Scientist: What surface does this 75-residue minibinder cover on its target, an archaeal 4-vinyl reductase 4VR domain-containing protein?

Target: MLQALHIDEAKGIITAFDERFLFIPVALIHSIEDKLTESFGPITATSFQYSIGKQGGAQYMSIAKKSGFNIKRPGGLEQVADRLGTLGGWGKVSIVNFDLEKKIARIRWTNGVSVRNRKGKTSVCHFGRGILTGAMEQTFGRKCESLEVSCQGKGDRFCEAVIGEPAEITRLAEQSKRISD

Starting binder: SSEIEEVKEYLRGKVDAIMADGSVSDKDKAVYKQMESELMGLLDFIDDNPELGFTKQELEDFVDDAEIVVAQLVQ

A model of the two together, with the target as the first chain:
């Protein structure tokens, strides 16, 4: 982000990677989250964040492809995560596991924008998880879902999700319940 | 509209399967019922505002997303 940043003060335009961006305070994201919950209830609000995040992830991958990132090369997805995710201020993003043939990924992040000072009992990183899921949809060329296996918002050391085809994610969620029992 | 009623039936089918699943706790079933209640309200709102232009597939995809959300809440 910073190496590609251009500011046109006369027009009030900020660009990176030939795309227009803006700086917003993270508190604005929190306000959007809160208003969605207030208006529609917590499950619907979470679902909007996740669904909108998927569209954002697709937009990030479009930017990455136009900017010459090659996700099929070794380390390519890690470069996208670093250059657009981490340096874009979404938190520290790491690719734990990535299998292009099996169309499954395990992605970890810390300091996500939805994590607040007060810890709750549920996961909170729904925009961020959506963005990662949408990015993986573009990478795999398939509809994806994600299962978040940890979240800093509920006291875990990091946020982490498994992302893949919906049937596989459903199966993993069912397995996780059986193991926990 | 008939498409909205089809989406409501899709939602009901998902929740009914959960309610019939003896391995799902009563606490977890209650979260799926809350999801159903919220999404039925949203679908009623969309039905009343057809100019919003949501397709049946978009709405069923959103129901799928909500189910994944609830699966995480009940973990």
């Amino acid at each position: 982000m910073l190496q590609a940043l251009h500011i046109d003060e006369a027009k009030g335009i900020i660009t990176a990677f030939d795309e227009r961006f803006l700086f917003i305070p993270v508190a604005l994201i929190h306000s959007i989250e809160d208003k969605l919950t207030e208006s529609f209830g917590p499950i619907t609000a979470t679902s909007f964040q996740y669904s909108i995040g998927k569209q954002g992830g697709a937009q990030y991958m479009s930017i990455a492809k136009k900017s010459g990132f090659n996700i099929k090369r070794p380390g390519g997805l890690e470069q996208v995560a670093d250059r657009l995710g981490t340096l874009g201020g979404w938190g520290k993003v790491s690719i734990v596991n990535f299998d292009l043939e099996k169309k499954i990924a395990r992605i970890r992040w810390t300091n996500g924008v939805s994590v607040r000072n007060r810890k709750g009992k549920t996961s909170v990183c729904h925009f961020g998880r959506g963005i990662l899921t949408g990015a993986m949809e573009q990478t795999f060329g398939r509809k994806c879902e994600s299962l978040e296996v940890s979240c800093q918002g509920k006291g875990d050391r990091f946020c982490e999700a498994v992302i893949g085809e919906p049937a596989e994610i459903t199966r993993l969620a069912e397995q996780s319940k059986r193991i926990s029992d | 509209s008939s498409e909205i009623e089809e989406v409501k039936e899709y939602l009901r089918g998902k929740v009914d399967a959960i309610m019939a699943d003896g391995s799902v706790s009563d606490k977890d079933k209650a979260v799926y019922k809350q999801m159903e209640s919220e999404l039925m309200g949203l679908l009623d709102f969309i039905d009343d505002n057809p100019e919003l232009g949501f397709t049946k597939q978009e709405l069923e995809d959103f129901v799928d997303d909500a189910e994944i959300v609830v699966a995480q809440l009940v973990q």

Colleague: The binder's second and third helices cover a largely hydrophobic target helix, around I43 to Y50, and a strand spanning E145 to E148. All structures and outcomes here are predictions, not measurements. Mutations always belong to the binder, and the residues they touch to the target. Each candidate is compared with the baseline, the best design so far.

Scientist: E38, in helix 2, hydrogen-bonds to T44 and the backbone of I43 and T44. If we make E38M, do we lose affinity?

Colleague: Yes, predicted affinity falls. Methionine only grazes F40, I43 and T44, and the lost hydrogen bonds probably explain the drop.

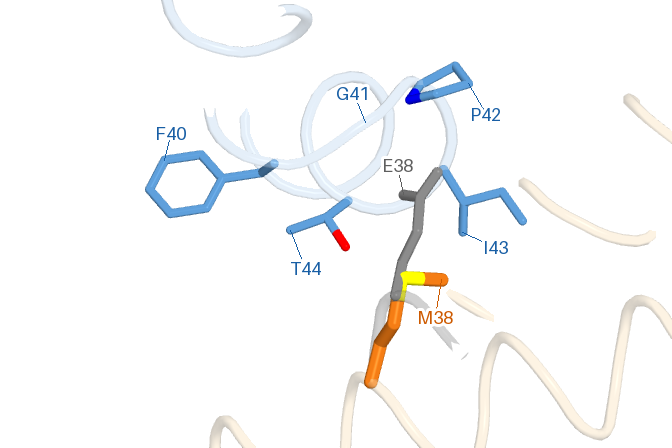
E38M beside target I43 and T44, with the old side chain gray, the new one orange and target residues blue. These views use one predicted model apiece and draw its polar contacts as dashes; the discussion ignores those that don't recur across predictions.

Scientist: M35 rests against I43. True or false: M35Y would boost affinity.

Colleague: False; predicted affinity stays about level. Tyrosine also rests on I43, so either side chain seems adequate, although binder D61 and D64 lose their salt bridges to K143.

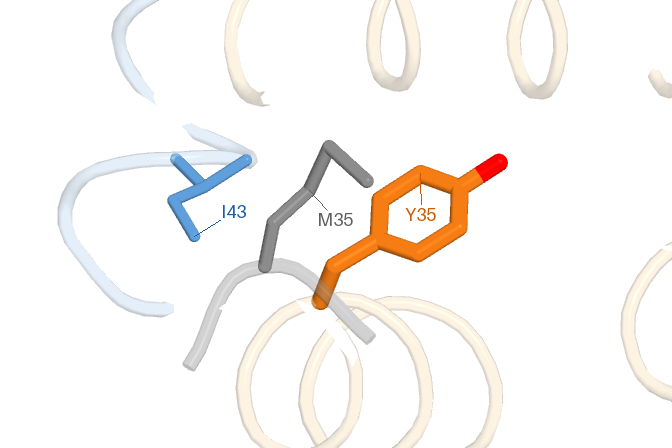
M35Y beside target I43.

Scientist: I68, in helix 3, touches E145. Predict the consequence of I68F for engagement.

Colleague: Probably stronger engagement, so I68F joins the baseline. Phenylalanine keeps E145 and reaches P166, while binder D65 and V69 gain contacts along the target helix. Its longer reach may help.

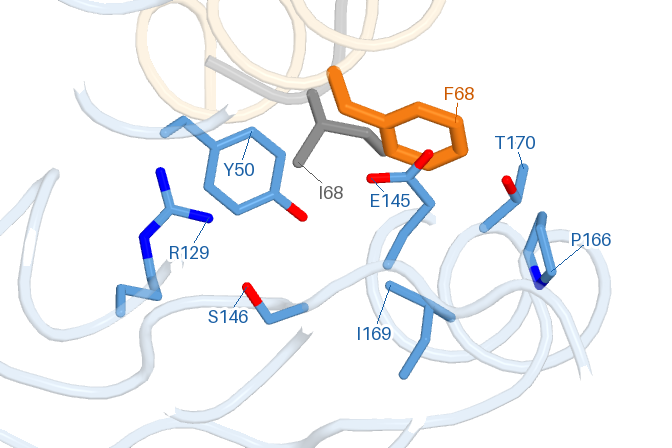
I68F near target E145 and P166.

Scientist: D65 touches Y50, hydrogen-bonds to S51 and pairs with K54, but lies near negatively charged E145. Q72 bonds to the E148 backbone. How would D65T+Q72N change engagement?

Colleague: It strengthens predicted engagement, and both carry forward. T65 sits against S47 and Y50, while N72 keeps the backbone bond and touches L147. Relieving charge repulsion may contribute, but neither mutation can be credited alone.

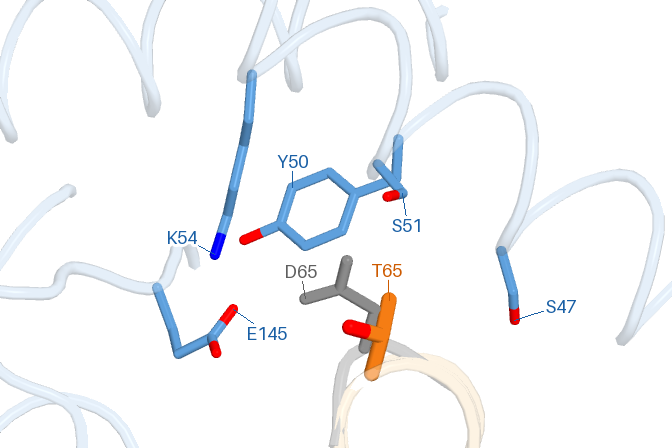
D65T among target S47, Y50, K54 and E145.

Scientist: L39, in helix 2, just brushes T44. True or false: with L39D, the binder no longer binds as well as the baseline.

Colleague: True, it is predicted to bind far less well. Aspartate still brushes T44, and binder T65 loses Y50. Those contacts explain little; perhaps a partly buried charge is costly.

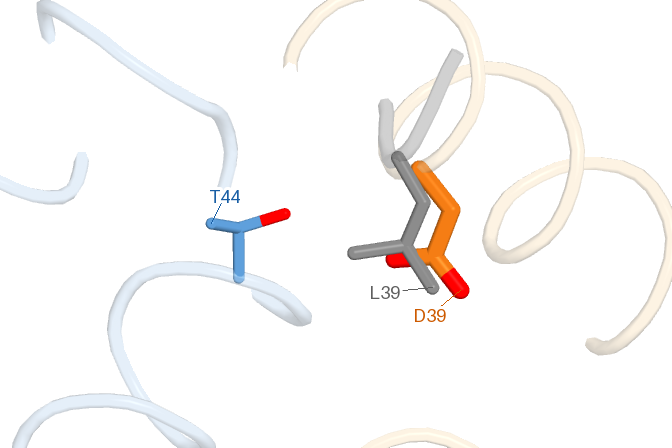
L39D beside target T44.

Scientist: E38 bonds to I43 and T44, and L42 nestles against F40 and F48. Does E38I+L42F lose or gain affinity?

Colleague: It loses a great deal of predicted affinity, and the binder cannot be placed reliably. Isoleucine cannot make glutamate's hydrogen bonds, and phenylalanine may crowd its neighbours, but either could be responsible.

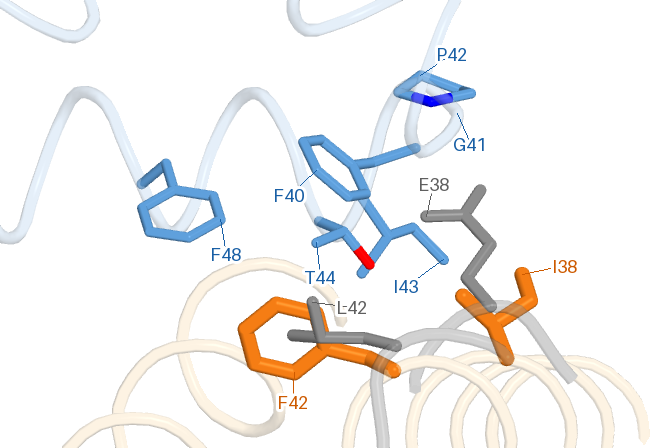
E38I+L42F with target F40, I43, T44 and F48.

Scientist: F68 currently touches E145 and I169. If we make F68Y, do we lose affinity?

Colleague: No, predicted affinity is roughly kept, and F68 stays. Tyrosine meets Y50 and E145 and bonds to the S146 backbone, but binder T65 loses Y50, possibly offsetting that.

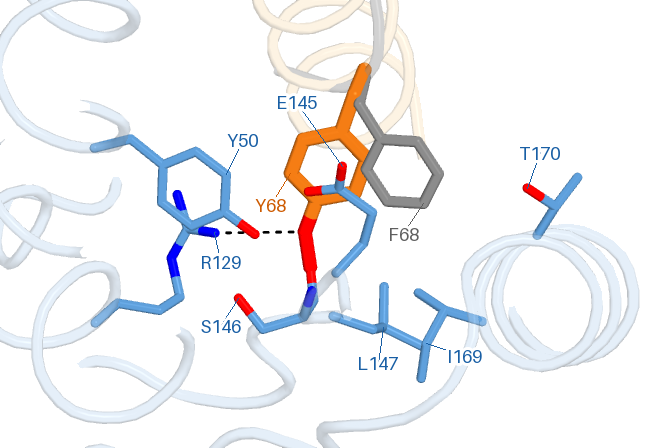
F68Y near target Y50, E145 and S146.

Scientist: V31, in helix 2, scarcely reaches I43. True or false: V31I would boost affinity.

Colleague: False; computed affinity stays about level. Isoleucine also just skims I43, suggesting the extra carbon adds little contact.

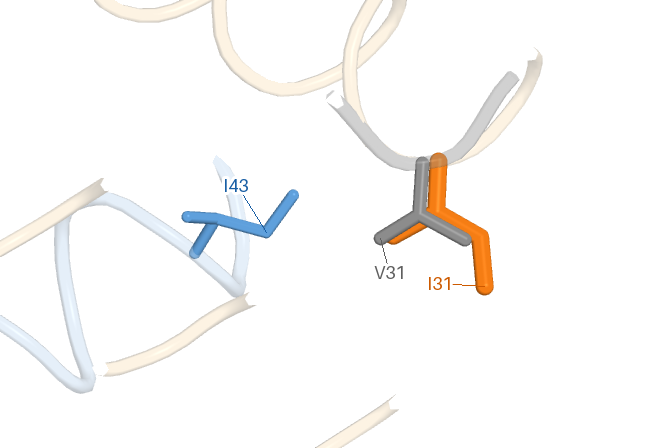
V31I beside target I43.

Scientist: A71, in helix 3, has no consistent partner. Predict the consequence of A71L.

Colleague: Probably stronger engagement, and A71L enters the baseline. Leucine reaches A173 on another target helix, plausibly extending the hydrophobic interface.

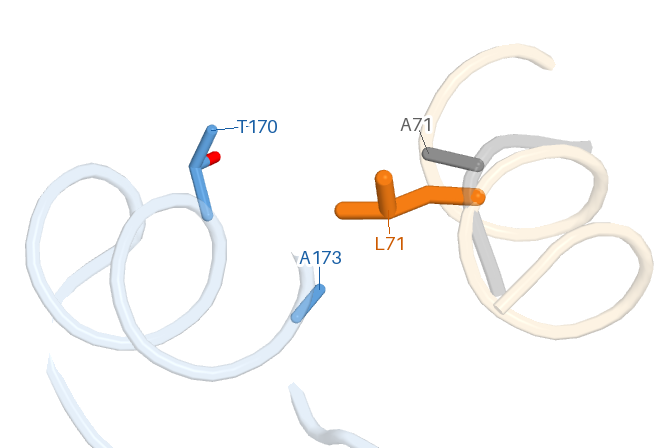
A71L near target T170 and A173.

Scientist: E38 holds I43 and T44, while V74's backbone bonds to K177. How would E38Q+V74Q change engagement?

Colleague: It weakens modelled engagement. Q38 keeps the backbone bonds but loses the additional bond to T44. Q74 bonds to K177, while binder N72 loses S146 and L147. Glutamate's charge may suit the exposed backbone NH groups at the start of the target helix, though this pair cannot isolate that.

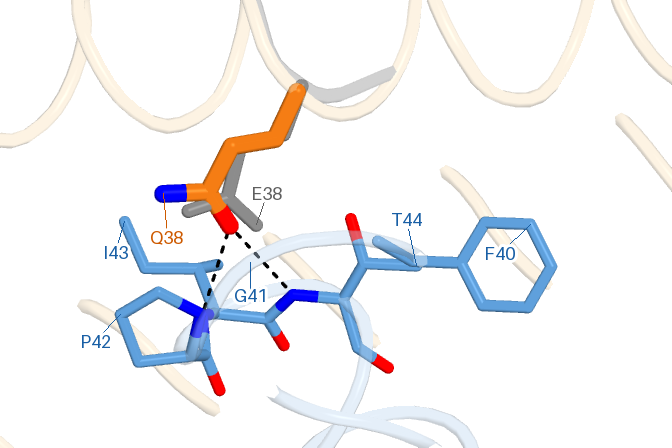
E38Q beside target G41, I43 and T44.

Scientist: Q34 leans on I43, and L39 grazes T44. True or false: Q34M+L39N binds less well than the baseline.

Colleague: True, it is expected to bind less well. Both replacements keep those contacts, which leaves the loss unexplained. Together with L39D, it hints that leucine supports the binder's own packing.

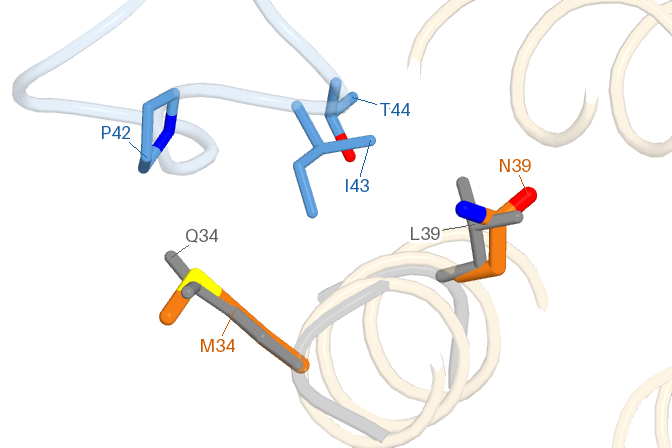
Q34M+L39N near target I43 and T44.

Scientist: A66, in helix 3, lightly touches I43 and S47. Does A66S lose or gain affinity?

Colleague: Neither, by prediction, so alanine stays. Serine adds a hydrogen bond to S47, which may merely repay the cost of taking its hydroxyl out of water.

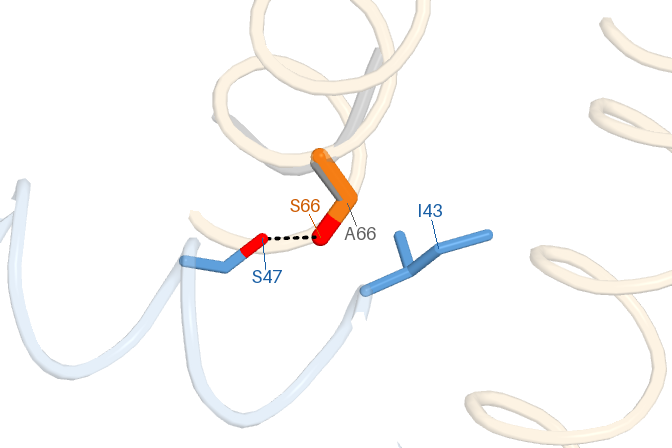
A66S beside target I43 and S47.

Scientist: L39 skims T44, as A66 does I43 and S47. If we make L39R+A66I, do we lose affinity?

Colleague: Yes, predicted affinity falls sharply. The binder shifts: R39 bonds to S47, I66 has no lasting contact, binder F62 and T65 lose S47, and T65 also loses Y50. Added bulk at either position could be displacing helix 3.

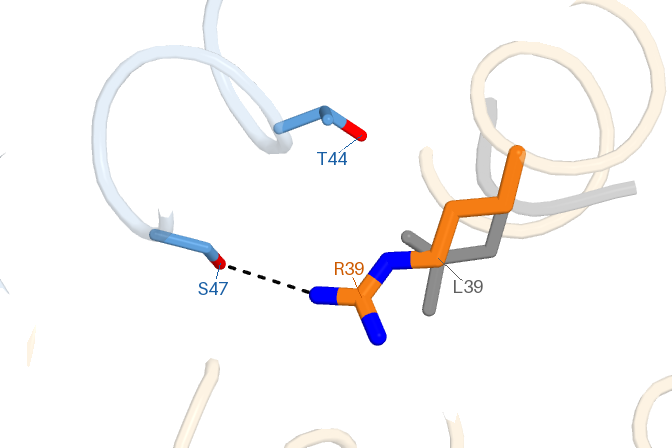
L39R near target T44 and S47.

Scientist: Starting again from A66's light contact with I43 and S47, true or false: A66L would boost affinity.

Colleague: False; computed affinity drops steeply. Leucine presses against both, but binder T65 loses S47 and Y50. A large side chain here probably wedges the helices apart.

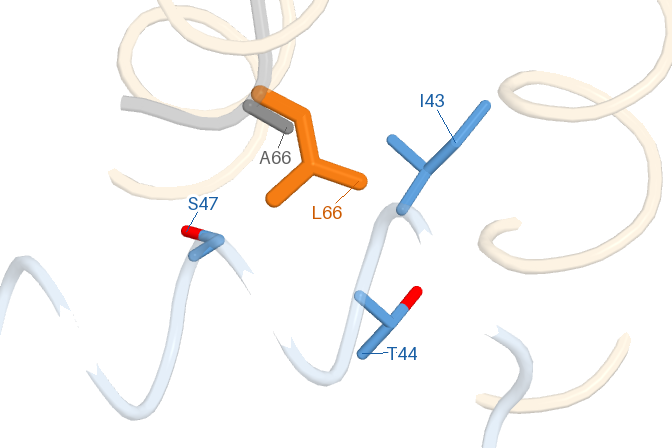
A66L beside target I43, T44 and S47.

Scientist: N72 touches L147 and bonds to the backbone of S146 and E148; V74's backbone bonds to K177. Predict the consequence of N72K+V74Q.

Colleague: Probably weaker engagement. K72 forms a salt bridge with E148 but gives up the backbone bonds and approaches positively charged R129. Q74 finds no stable partner. The lost bonds and repulsion may outweigh the salt bridge, though each mutation's share is unknown.

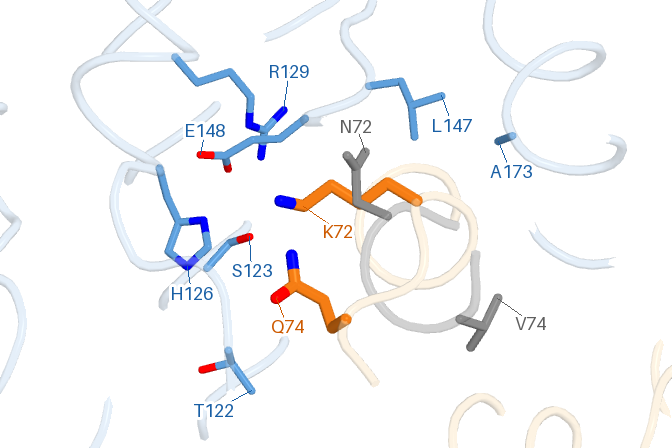
N72K+V74Q near target R129, L147 and E148.

Scientist: F68 now lies against E145 and P166. How would F68Q change engagement?

Colleague: It leaves predicted engagement about unchanged, and F68 stays. Glutamine retains only E145, so neither a ring nor the P166 contact seems essential. Like phenylalanine and tyrosine, it is longer than isoleucine and unbranched near the backbone, which may matter more.

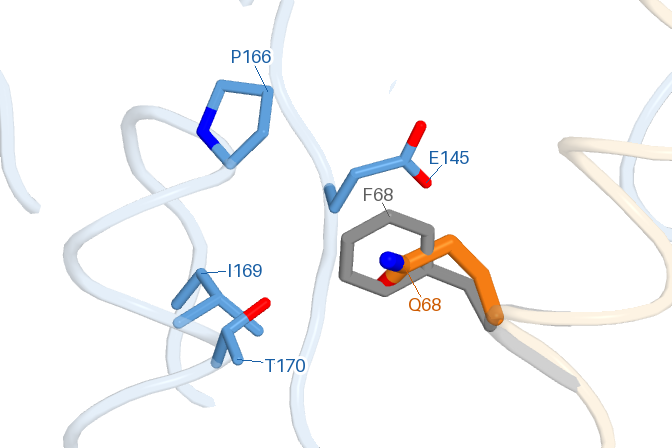
F68Q near target E145 and P166.

Scientist: L71 rests on A173. True or false: with L71N, the binder no longer binds as well.

Colleague: True, modelled binding weakens. Asparagine makes no consistent contact, and binder V74 loses its backbone bond to K177. Leucine's hydrophobic contact probably steadies this end of helix 3.

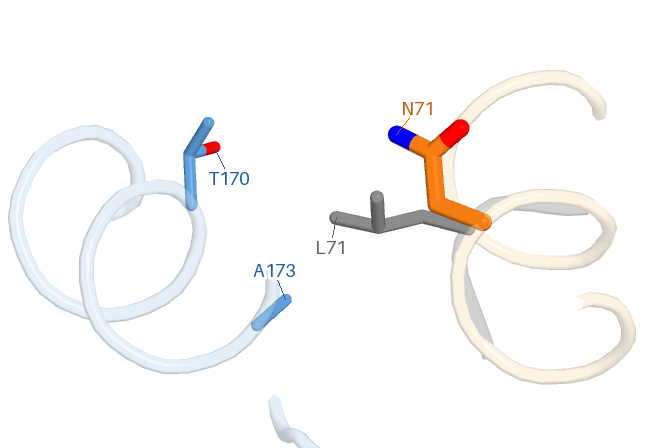
L71N near target T170 and A173.

Scientist: N72 bonds to the strand backbone at S146 and E148. Does N72Y lose or gain affinity?

Colleague: It loses predicted affinity. Tyrosine bonds to S123 and touches L147 and E148, while binder F68 loses P166. As with lysine, the backbone bonds disappear, which is the likeliest cause.

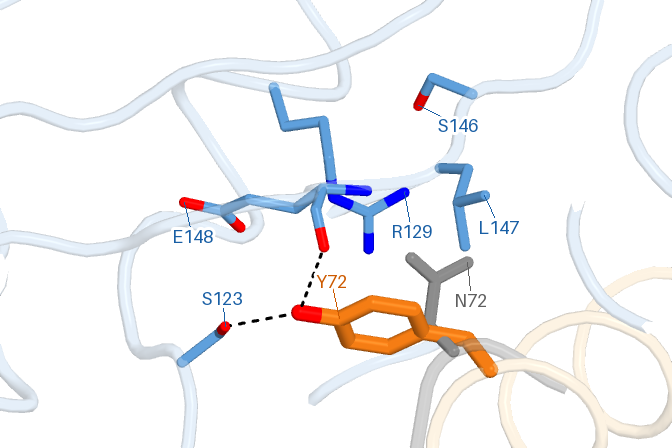
N72Y among target S123, S146, L147 and E148.

Scientist: Which design comes out best overall?

Colleague: The one carrying D65T+I68F+A71L+Q72N, which is predicted to bind far better than the start, with a confidently modelled interface.

Its sequence: SSEIEEVKEYLRGKVDAIMADGSVSDKDKAVYKQMESELMGLLDFIDDNPELGFTKQELEDFVDTAEFVVLNLVQ

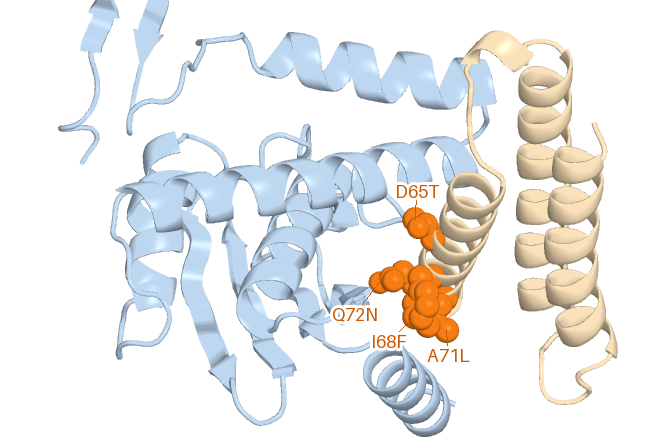
The final complex, with the target pale blue, the binder pale orange and side chains that differ from the start as orange spheres.

Scientist: What does this target want from a binder?

Colleague: On helix 2, the predictions favor glutamate at 38, bonding to the start of the target helix. Around it, binder Q34 and M35 cover I43, and L42 meets F40 and F48. Leucine is preferred at 39 despite its slight contact, while 31 and 35 tolerate the swaps tried.

On helix 3, binder F62, V69 and V70 supply hydrophobic contacts, though no candidate varies them. The predictions favor neutral threonine at 65 together with asparagine at 72 to bond with the target strand, a small residue at 66, and leucine at 71 to reach A173. Position 68 accepts phenylalanine, tyrosine or glutamine.

They argue against hydrophobic replacements at 38, charged or polar ones at 39, bulk at 66, asparagine at 71, and long side chains at 72 that sacrifice the backbone hydrogen bonds.